Researcher: The target is a winged helix-turn-helix transcriptional regulator: MTSSTLARTFEALSDERRCRVVELLGTAPRSAGELAQQTGLSASAMSRHLRVLLELELITDSRHPDDARVRMFSLRPERLADCRSWLDQVQAHWQQNLAAFKQHVEKSTPSKGKPDRRTSQGGRAS

The starting minibinder is: SSMAEELIRRLARAAAEVVIEARKAGLEGSPEARKFIRDIRDHAVDFVVEFGGEDPEDVARRFYRRMAEFVAQ

Structure prediction before any mutation:
């Protein structure tokens, strides 16, 4: 996922109503009418949210084979996996830095049995 | 919830781990621990402000609130 695409996706999925739409589509494909009913959004508001999600390729649509007037919307799970992977990478970055911090802290304090000498003097030695 | 909230939550959890590990070493509140927490906070604030369009002070407040909640657990 490119930096530009990531930024646009992050912005789109920071809207709670669009997140609710994604959650509903996570359980089954759904029509715009069904999504509007389940979220309590107007038809025009739902159409706008779906357009944003379509443009970012987070969802796809198809026509019902028995009724071409019915658009069914589905998640594109590979795009959501990309978003999740990015969050995992951010978390892993800071977990690695925490490991380095723990090593730095162990070098800065005696590794065993010395917590009381510095605190009992009440000073920060410099 | 939203990606902004999820990013804040994950980074606040990481910052809480810094507090806990510093506490174990008798270095809670040290310059090193405070700087580490600020760097994590700045990652969340910079990203959410730039791409979520939110107020930086509000993002920082939510970060610290979440961090405190994780430390208390």

Modeller: All structures and outcomes here are computed predictions, untested by experiment.

Researcher: The first design swaps serine 1 to histidine, at a binder loop position that only grazes target Cys19 and Glu23. Is this version a better binder than the start?

Modeller: No, they are predicted to be on par, so the start remains the incumbent. His1 makes a backbone hydrogen bond to target Glu23, which may be worth little at a flexible chain end.

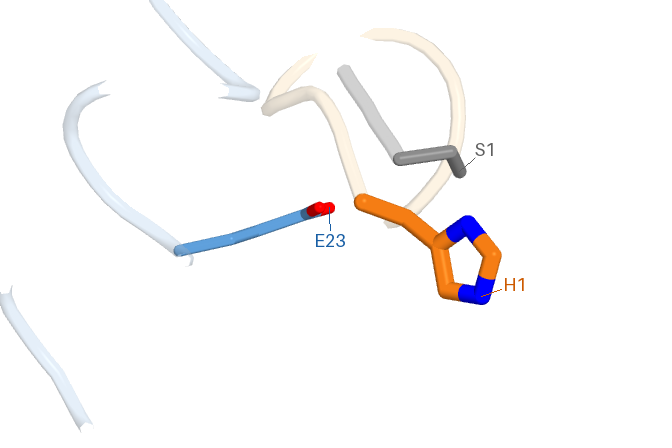
Serine 1 to histidine beside target Glu23, with the old side chain gray, the new one orange and target residues blue. Here and below, any dashes link polar atoms that lie close in one sampled model; a bond that most other predictions lack is treated as absent in the text.

Researcher: Binder Leu7, in helix 1, rests against target Phe10, Trp86, Leu87 and Val90, while Phe47, in helix 2, meets Phe10 and Trp86. Should leucine 7 to proline with phenylalanine 47 to leucine go into affinity maturation?

Modeller: No, the pair is predicted to undermine binding severely. Pro7 keeps only target Leu87, Leu47 keeps only Trp86, and the binder's N-terminal contacts loosen. Proline probably distorts the helix, though this design cannot separate the swaps.

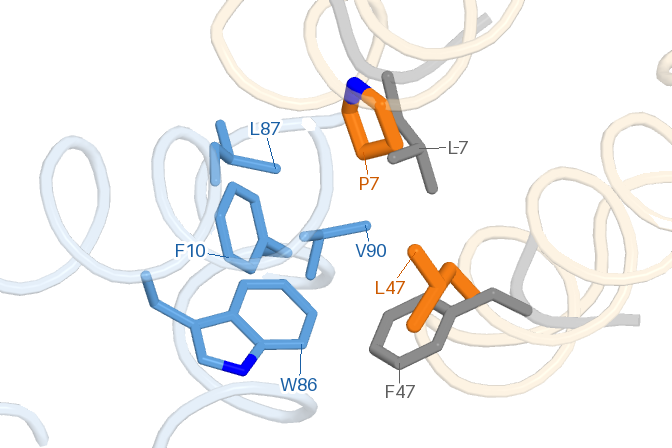
Leucine 7 to proline and phenylalanine 47 to leucine, with target Phe10, Trp86, Leu87 and Val90.

Researcher: Binder Met3, in helix 1, nestles among target Phe10, Leu13, Cys83 and Trp86, and its backbone hydrogen bonds to that of Leu13. Does methionine 3 to valine improve binding?

Modeller: No, predicted binding is far worse. No reliable bound arrangement emerges, but a short, branched side chain plausibly cannot fill this hydrophobic pocket.

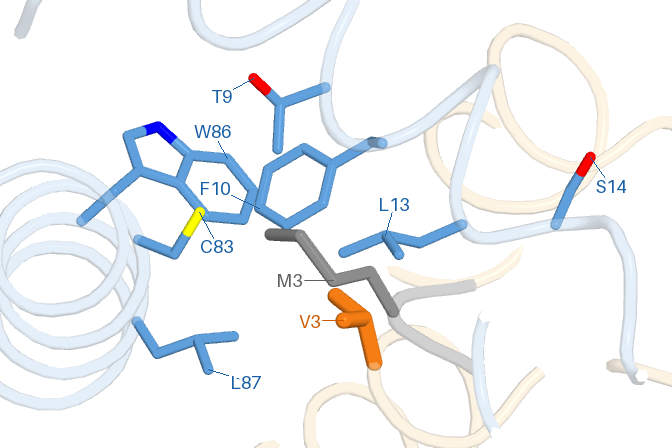
Methionine 3 to valine, with target Phe10, Leu13, Cys83 and Trp86.

Researcher: In that same pocket, does methionine 3 to isoleucine give a better binder than the incumbent?

Modeller: No, it is modelled as a much poorer one. Ile3 retains target Phe10 and Leu13 but loses Cys83, Trp86 and the backbone hydrogen bond. The pocket seems to need methionine's reach and flexibility as well as its hydrophobicity.

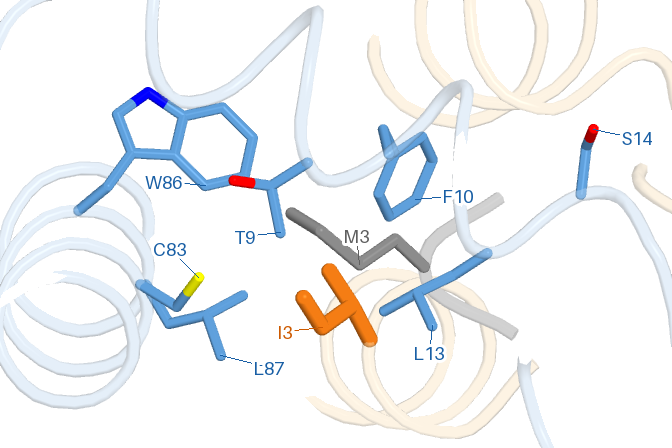
Methionine 3 to isoleucine, with target Phe10, Leu13, Cys83 and Trp86.

Researcher: Binder Val48, in helix 2, just brushes target Phe10. Should valine 48 to tyrosine go forward?

Modeller: No, it is expected to weaken binding. Tyr48 finds no lasting partner. Binder Met3 loses target Trp86 and its hydrogen bond to Leu13, and binder Ala4 trades Phe10 for Ser14, suggesting that the bulky ring displaces the start of helix 1.

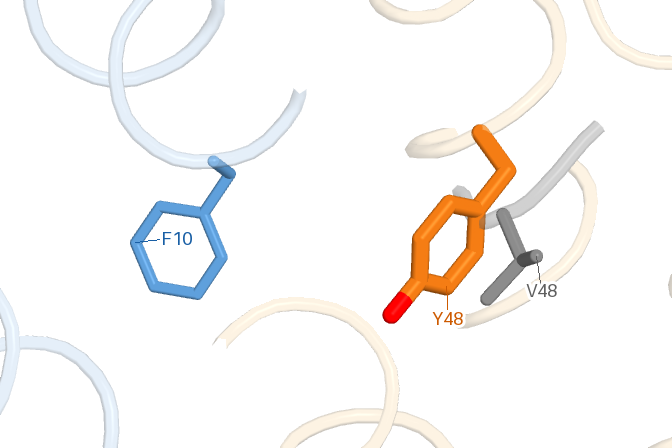
Valine 48 to tyrosine, with target Phe10.

Researcher: Binder Ala4, in helix 1, touches target Phe10, and Ile40, in helix 2, touches target Trp94. Does alanine 4 to valine with isoleucine 40 to lysine strengthen binding?

Modeller: No, computed binding falls sharply, and the binder's placement becomes uncertain. Valine may crowd Phe10, or lysine may bury a charge beside Trp94.

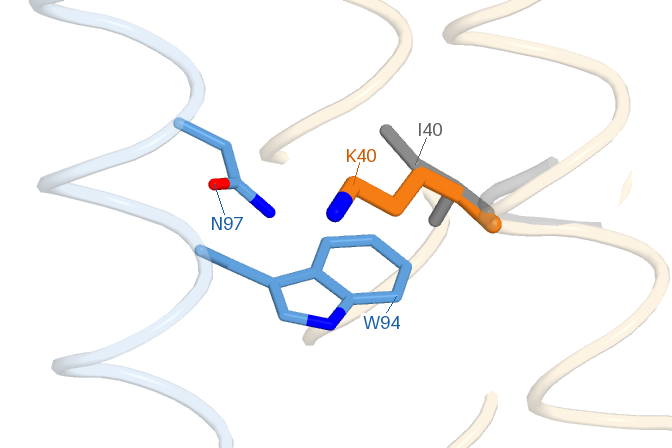
Isoleucine 40 to lysine, with target Trp94 and Asn97.

Researcher: Binder Ser2, in the opening loop, contacts target Ser14, and Gly52, in helix 2, scarcely reaches target Phe10. Is the design with serine 2 to threonine and glycine 52 to alanine a better binder?

Modeller: Yes, it is predicted to be better and becomes the incumbent. Thr2 meets target Ser14, Glu16 and Cys19, while Ala52 settles against Phe10. Each swap adds a methyl group that may fill space, and alanine favors a helix, but neither can be credited alone.

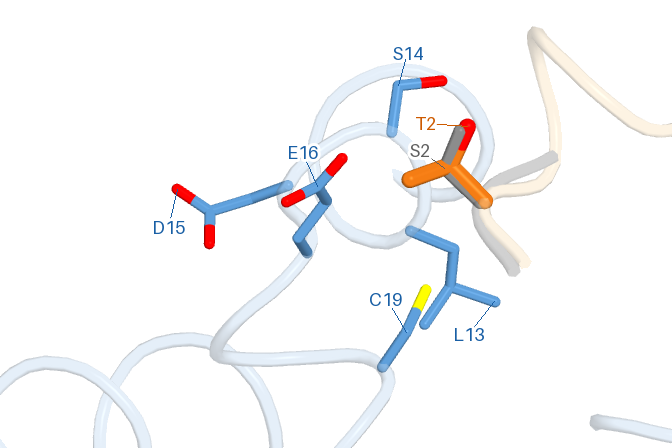
Serine 2 to threonine, with target Ser14, Glu16 and Cys19.

Researcher: Binder Ser1 skims target Cys19 and Glu23, and Ala14, in helix 1, skims target Trp94. Should serine 1 to leucine with alanine 14 to valine go into maturation?

Modeller: Yes, the pair boosts predicted binding, and both join the incumbent. Leu1 only grazes target Cys19, whereas Val14 lies against Trp94 and Gln95. That makes valine the likelier contributor, although its effect is not isolated.

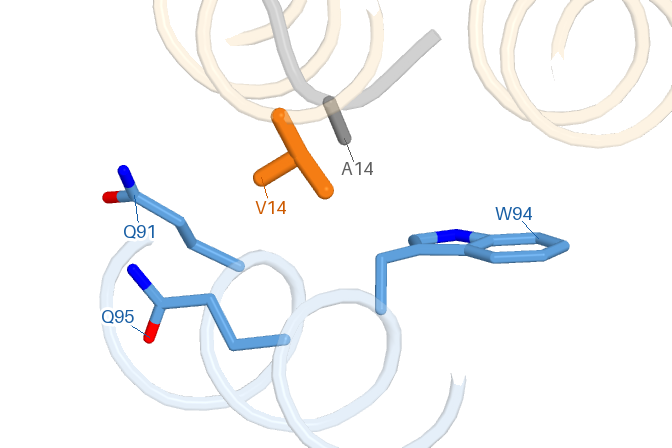
Alanine 14 to valine, with target Gln91, Trp94 and Gln95.

Researcher: Further along binder helix 1, Glu21 contacts target Lys102, and Lys24 brushes target Lys112. Does glutamate 21 to isoleucine with lysine 24 to leucine help binding?

Modeller: No, modelled binding stays about the same, so the incumbent stands. Ile21 reaches target Leu98, Phe101 and Lys102, while Leu24 has no stable partner. The added hydrophobic contact may merely offset glutamate's lost attraction to Lys102.

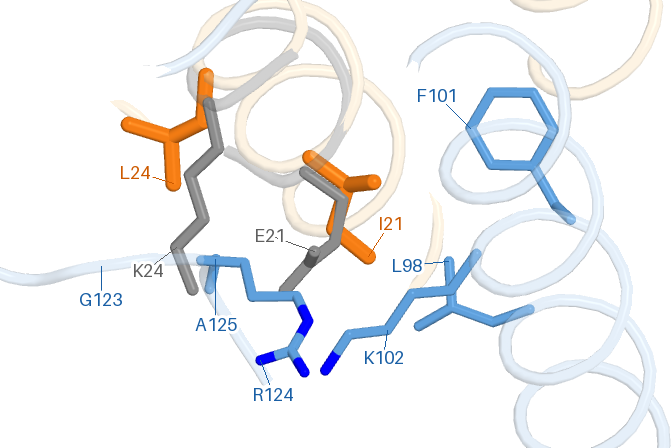
Glutamate 21 to isoleucine and lysine 24 to leucine, with target Leu98, Phe101 and Lys102.

Researcher: Binder Thr2 meets target Ser14, Glu16 and Cys19, and Met3 occupies its pocket, now also touching target Leu87. Does threonine 2 to isoleucine with methionine 3 to glutamate beat the incumbent?

Modeller: No, it is predicted to be a far poorer binder. Ile2 only skims target Leu13 and Arg84, and Glu3 hardly reaches Phe10 and Leu13. Binder Ala4 and Leu7 also lose Phe10. A charge in the hydrophobic pocket is the likely problem, though Ile2 may contribute.

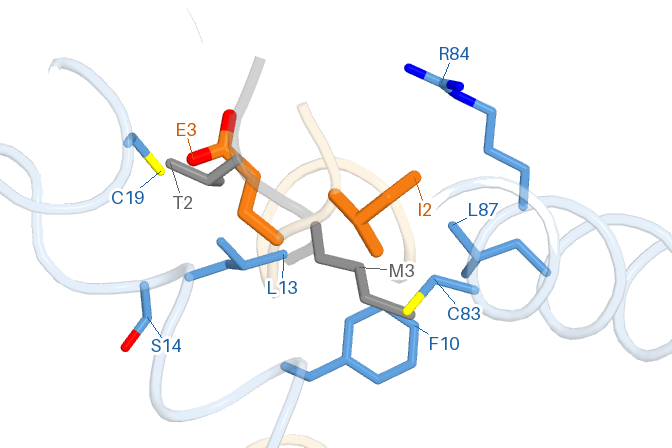
Threonine 2 to isoleucine and methionine 3 to glutamate, with target Phe10, Leu13, Ser14 and Arg84.

Researcher: Binder Leu11, in helix 1, touches target Val90 and Trp94. Phe36, in helix 2, covers target Trp94, Asn97, Leu98 and Phe101. Should leucine 11 to valine with phenylalanine 36 to aspartate go forward?

Modeller: No, they are expected to damage binding badly, and no dependable complex emerges. Aspartate would be costly to bury against this largely nonpolar surface, and the shorter valine may leave a gap.

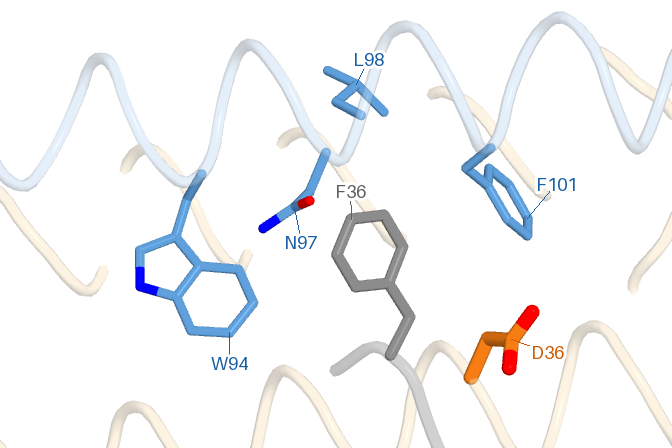
Phenylalanine 36 to aspartate, laid onto the earlier design's pose, with target Trp94, Asn97, Leu98 and Phe101.

Researcher: Binder Phe47 sits against target Phe10 and Trp86. Does phenylalanine 47 to threonine make it bind better?

Modeller: Yes, predicted binding goes up, and this is the new incumbent. Thr47 keeps both partners, and binder Phe51 gains target Leu6. A smaller residue may let helix 2 settle more comfortably. That also points toward proline as the trouble in the earlier design carrying Pro7 and Leu47.

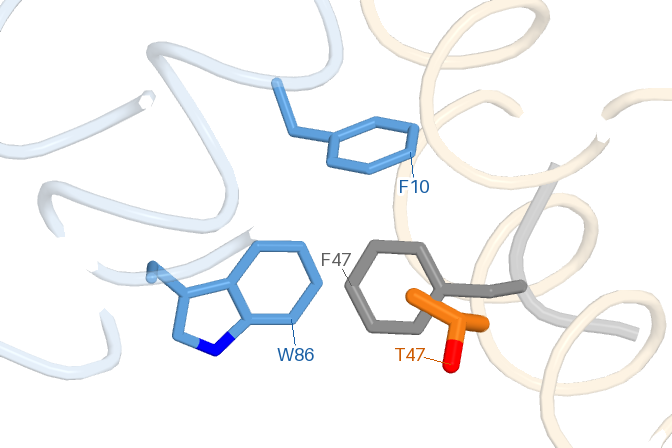
Phenylalanine 47 to threonine, with target Phe10 and Trp86.

Researcher: In binder helix 2, Phe36 covers target Trp94, Asn97, Leu98 and Phe101, while His43 touches and hydrogen bonds to Trp94. Is the version with phenylalanine 36 to glutamine and histidine 43 to phenylalanine better?

Modeller: No, they are computed to be on par, and neither swap is kept. Gln36 retains only target Phe101. Phe43 gives up the hydrogen bond but touches target Val90 as well as Trp94. Binder Val18 gains Leu98 and Ala33 gains Phe101, so gains and losses may cancel.

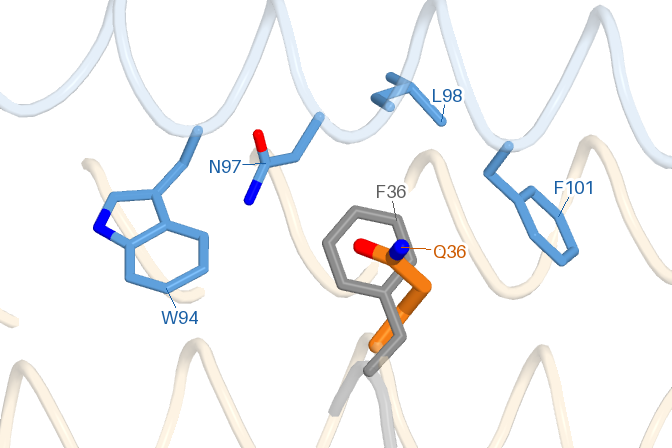
Phenylalanine 36 to glutamine, with target Trp94, Asn97, Leu98 and Phe101.

Researcher: Binder Arg10, in helix 1, lies along target Leu87 and Gln91, with a salt bridge to Asp88 and a hydrogen bond to Gln91. Phe51, in helix 2, meets target Leu6, Ala7 and Phe10. Should arginine 10 to tryptophan with phenylalanine 51 to leucine enter maturation?

Modeller: No, predicted binding suffers greatly. Trp10 touches only target Gln91, with both polar bonds gone, and Leu51 no longer reaches Leu6. Either loss could account for the drop.

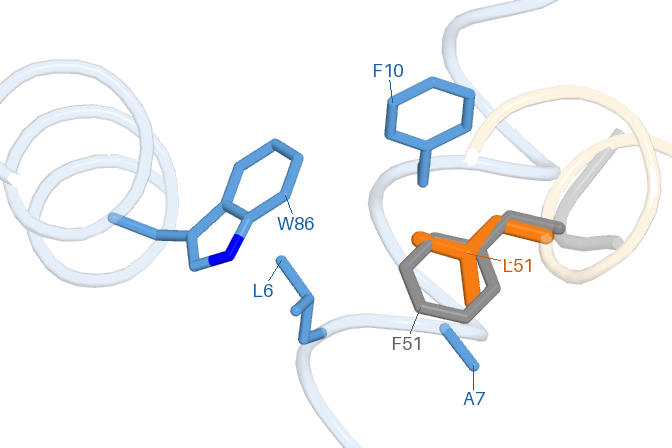
Phenylalanine 51 to leucine, with target Leu6, Ala7 and Phe10.

Researcher: Binder Val14 now contacts target Trp94 and Leu98, and binder Ile40 also meets Trp94. Does valine 14 to tyrosine with isoleucine 40 to tryptophan improve binding?

Modeller: No, modelled binding is far weaker, with no trustworthy placement to inspect. Two large rings probably overcrowd the space around Trp94, though one might be enough.

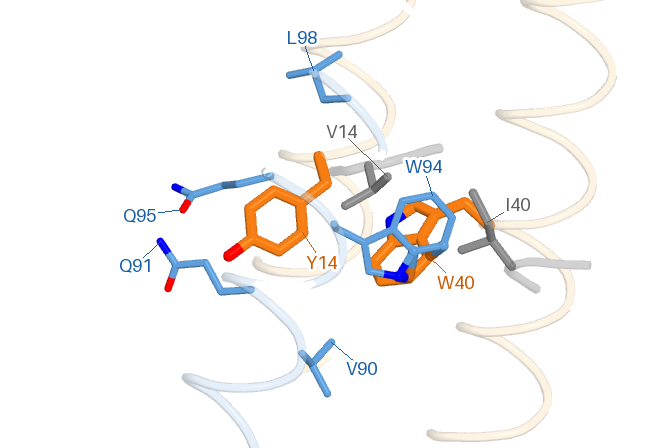
Valine 14 to tyrosine and isoleucine 40 to tryptophan, with target Val90, Trp94 and Leu98.

Researcher: Binder Asp39, in helix 2, also borders target Trp94. Does aspartate 39 to valine give a better binder?

Modeller: No, the two are predicted to be about equal, so Asp39 stays. Val39 touches the same tryptophan, suggesting that this contact does not depend on charge.

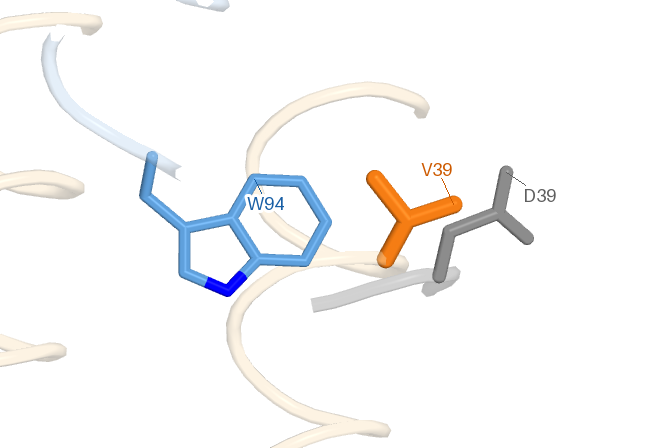
Aspartate 39 to valine, with target Trp94.

Researcher: Returning to binder Val14, against target Trp94 and Leu98, should valine 14 to leucine go into maturation?

Modeller: It is optional, since predicted binding hardly changes, and the incumbent keeps valine. Leu14 holds target Trp94 and trades Leu98 for Gln91, while binder Leu7 loses Val90. Either aliphatic side chain appears to fit.

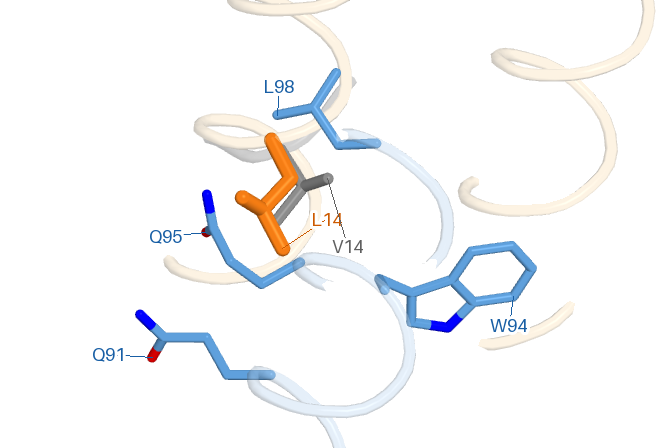
Valine 14 to leucine, with target Gln91, Trp94, Gln95 and Leu98.

Researcher: Which design is best overall?

Modeller: The one combining serine 1 to leucine, serine 2 to threonine, alanine 14 to valine, phenylalanine 47 to threonine and glycine 52 to alanine. It is predicted to bind far better than the start, with a confidently modelled interface.

Its sequence is: LTMAEELIRRLARVAAEVVIEARKAGLEGSPEARKFIRDIRDHAVDTVVEFAGEDPEDVARRFYRRMAEFVAQ

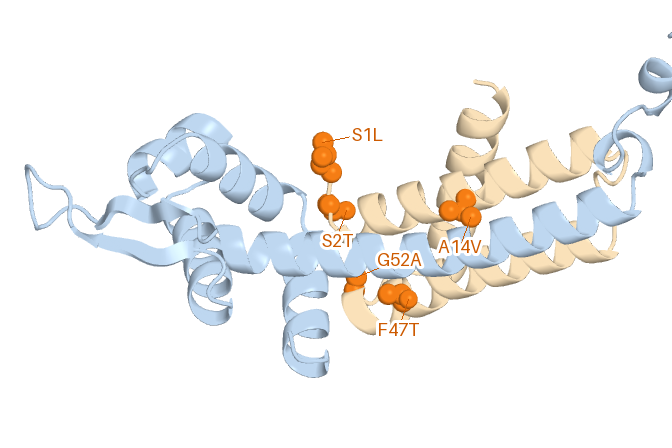
The whole final complex, with the target pale blue, the binder pale orange and side chains that differ from the start as orange spheres.

Researcher: What does this target want from a binder?

Modeller: The predictions favor two helices covering the target's hydrophobic surface from Phe10 and Trp86 through Trp94 to Phe101. The clearest preference is for long, flexible methionine at binder position 3. Nearby, they favor threonine over phenylalanine at 47, and Thr2 together with Ala52. Binder Leu7, Leu11, Ile40 and Phe51 supply nonpolar contact, and Arg10 pairs with target Asp88, although these five are only varied alongside other swaps.

Around target Trp94, valine or leucine suits binder position 14. Binder Phe36 and His43 also line this region, but glutamine and phenylalanine together do about as well there. Positions 1, 21, 24 and 39 look tolerant.

The predictions argue against valine or isoleucine at binder position 3 and tyrosine at 48. Paired swaps also caution against proline in helix 1, charges at 3, 36 or 40, and large rings at both 14 and 40. Overall, they favor side chains sized to the available space over added bulk.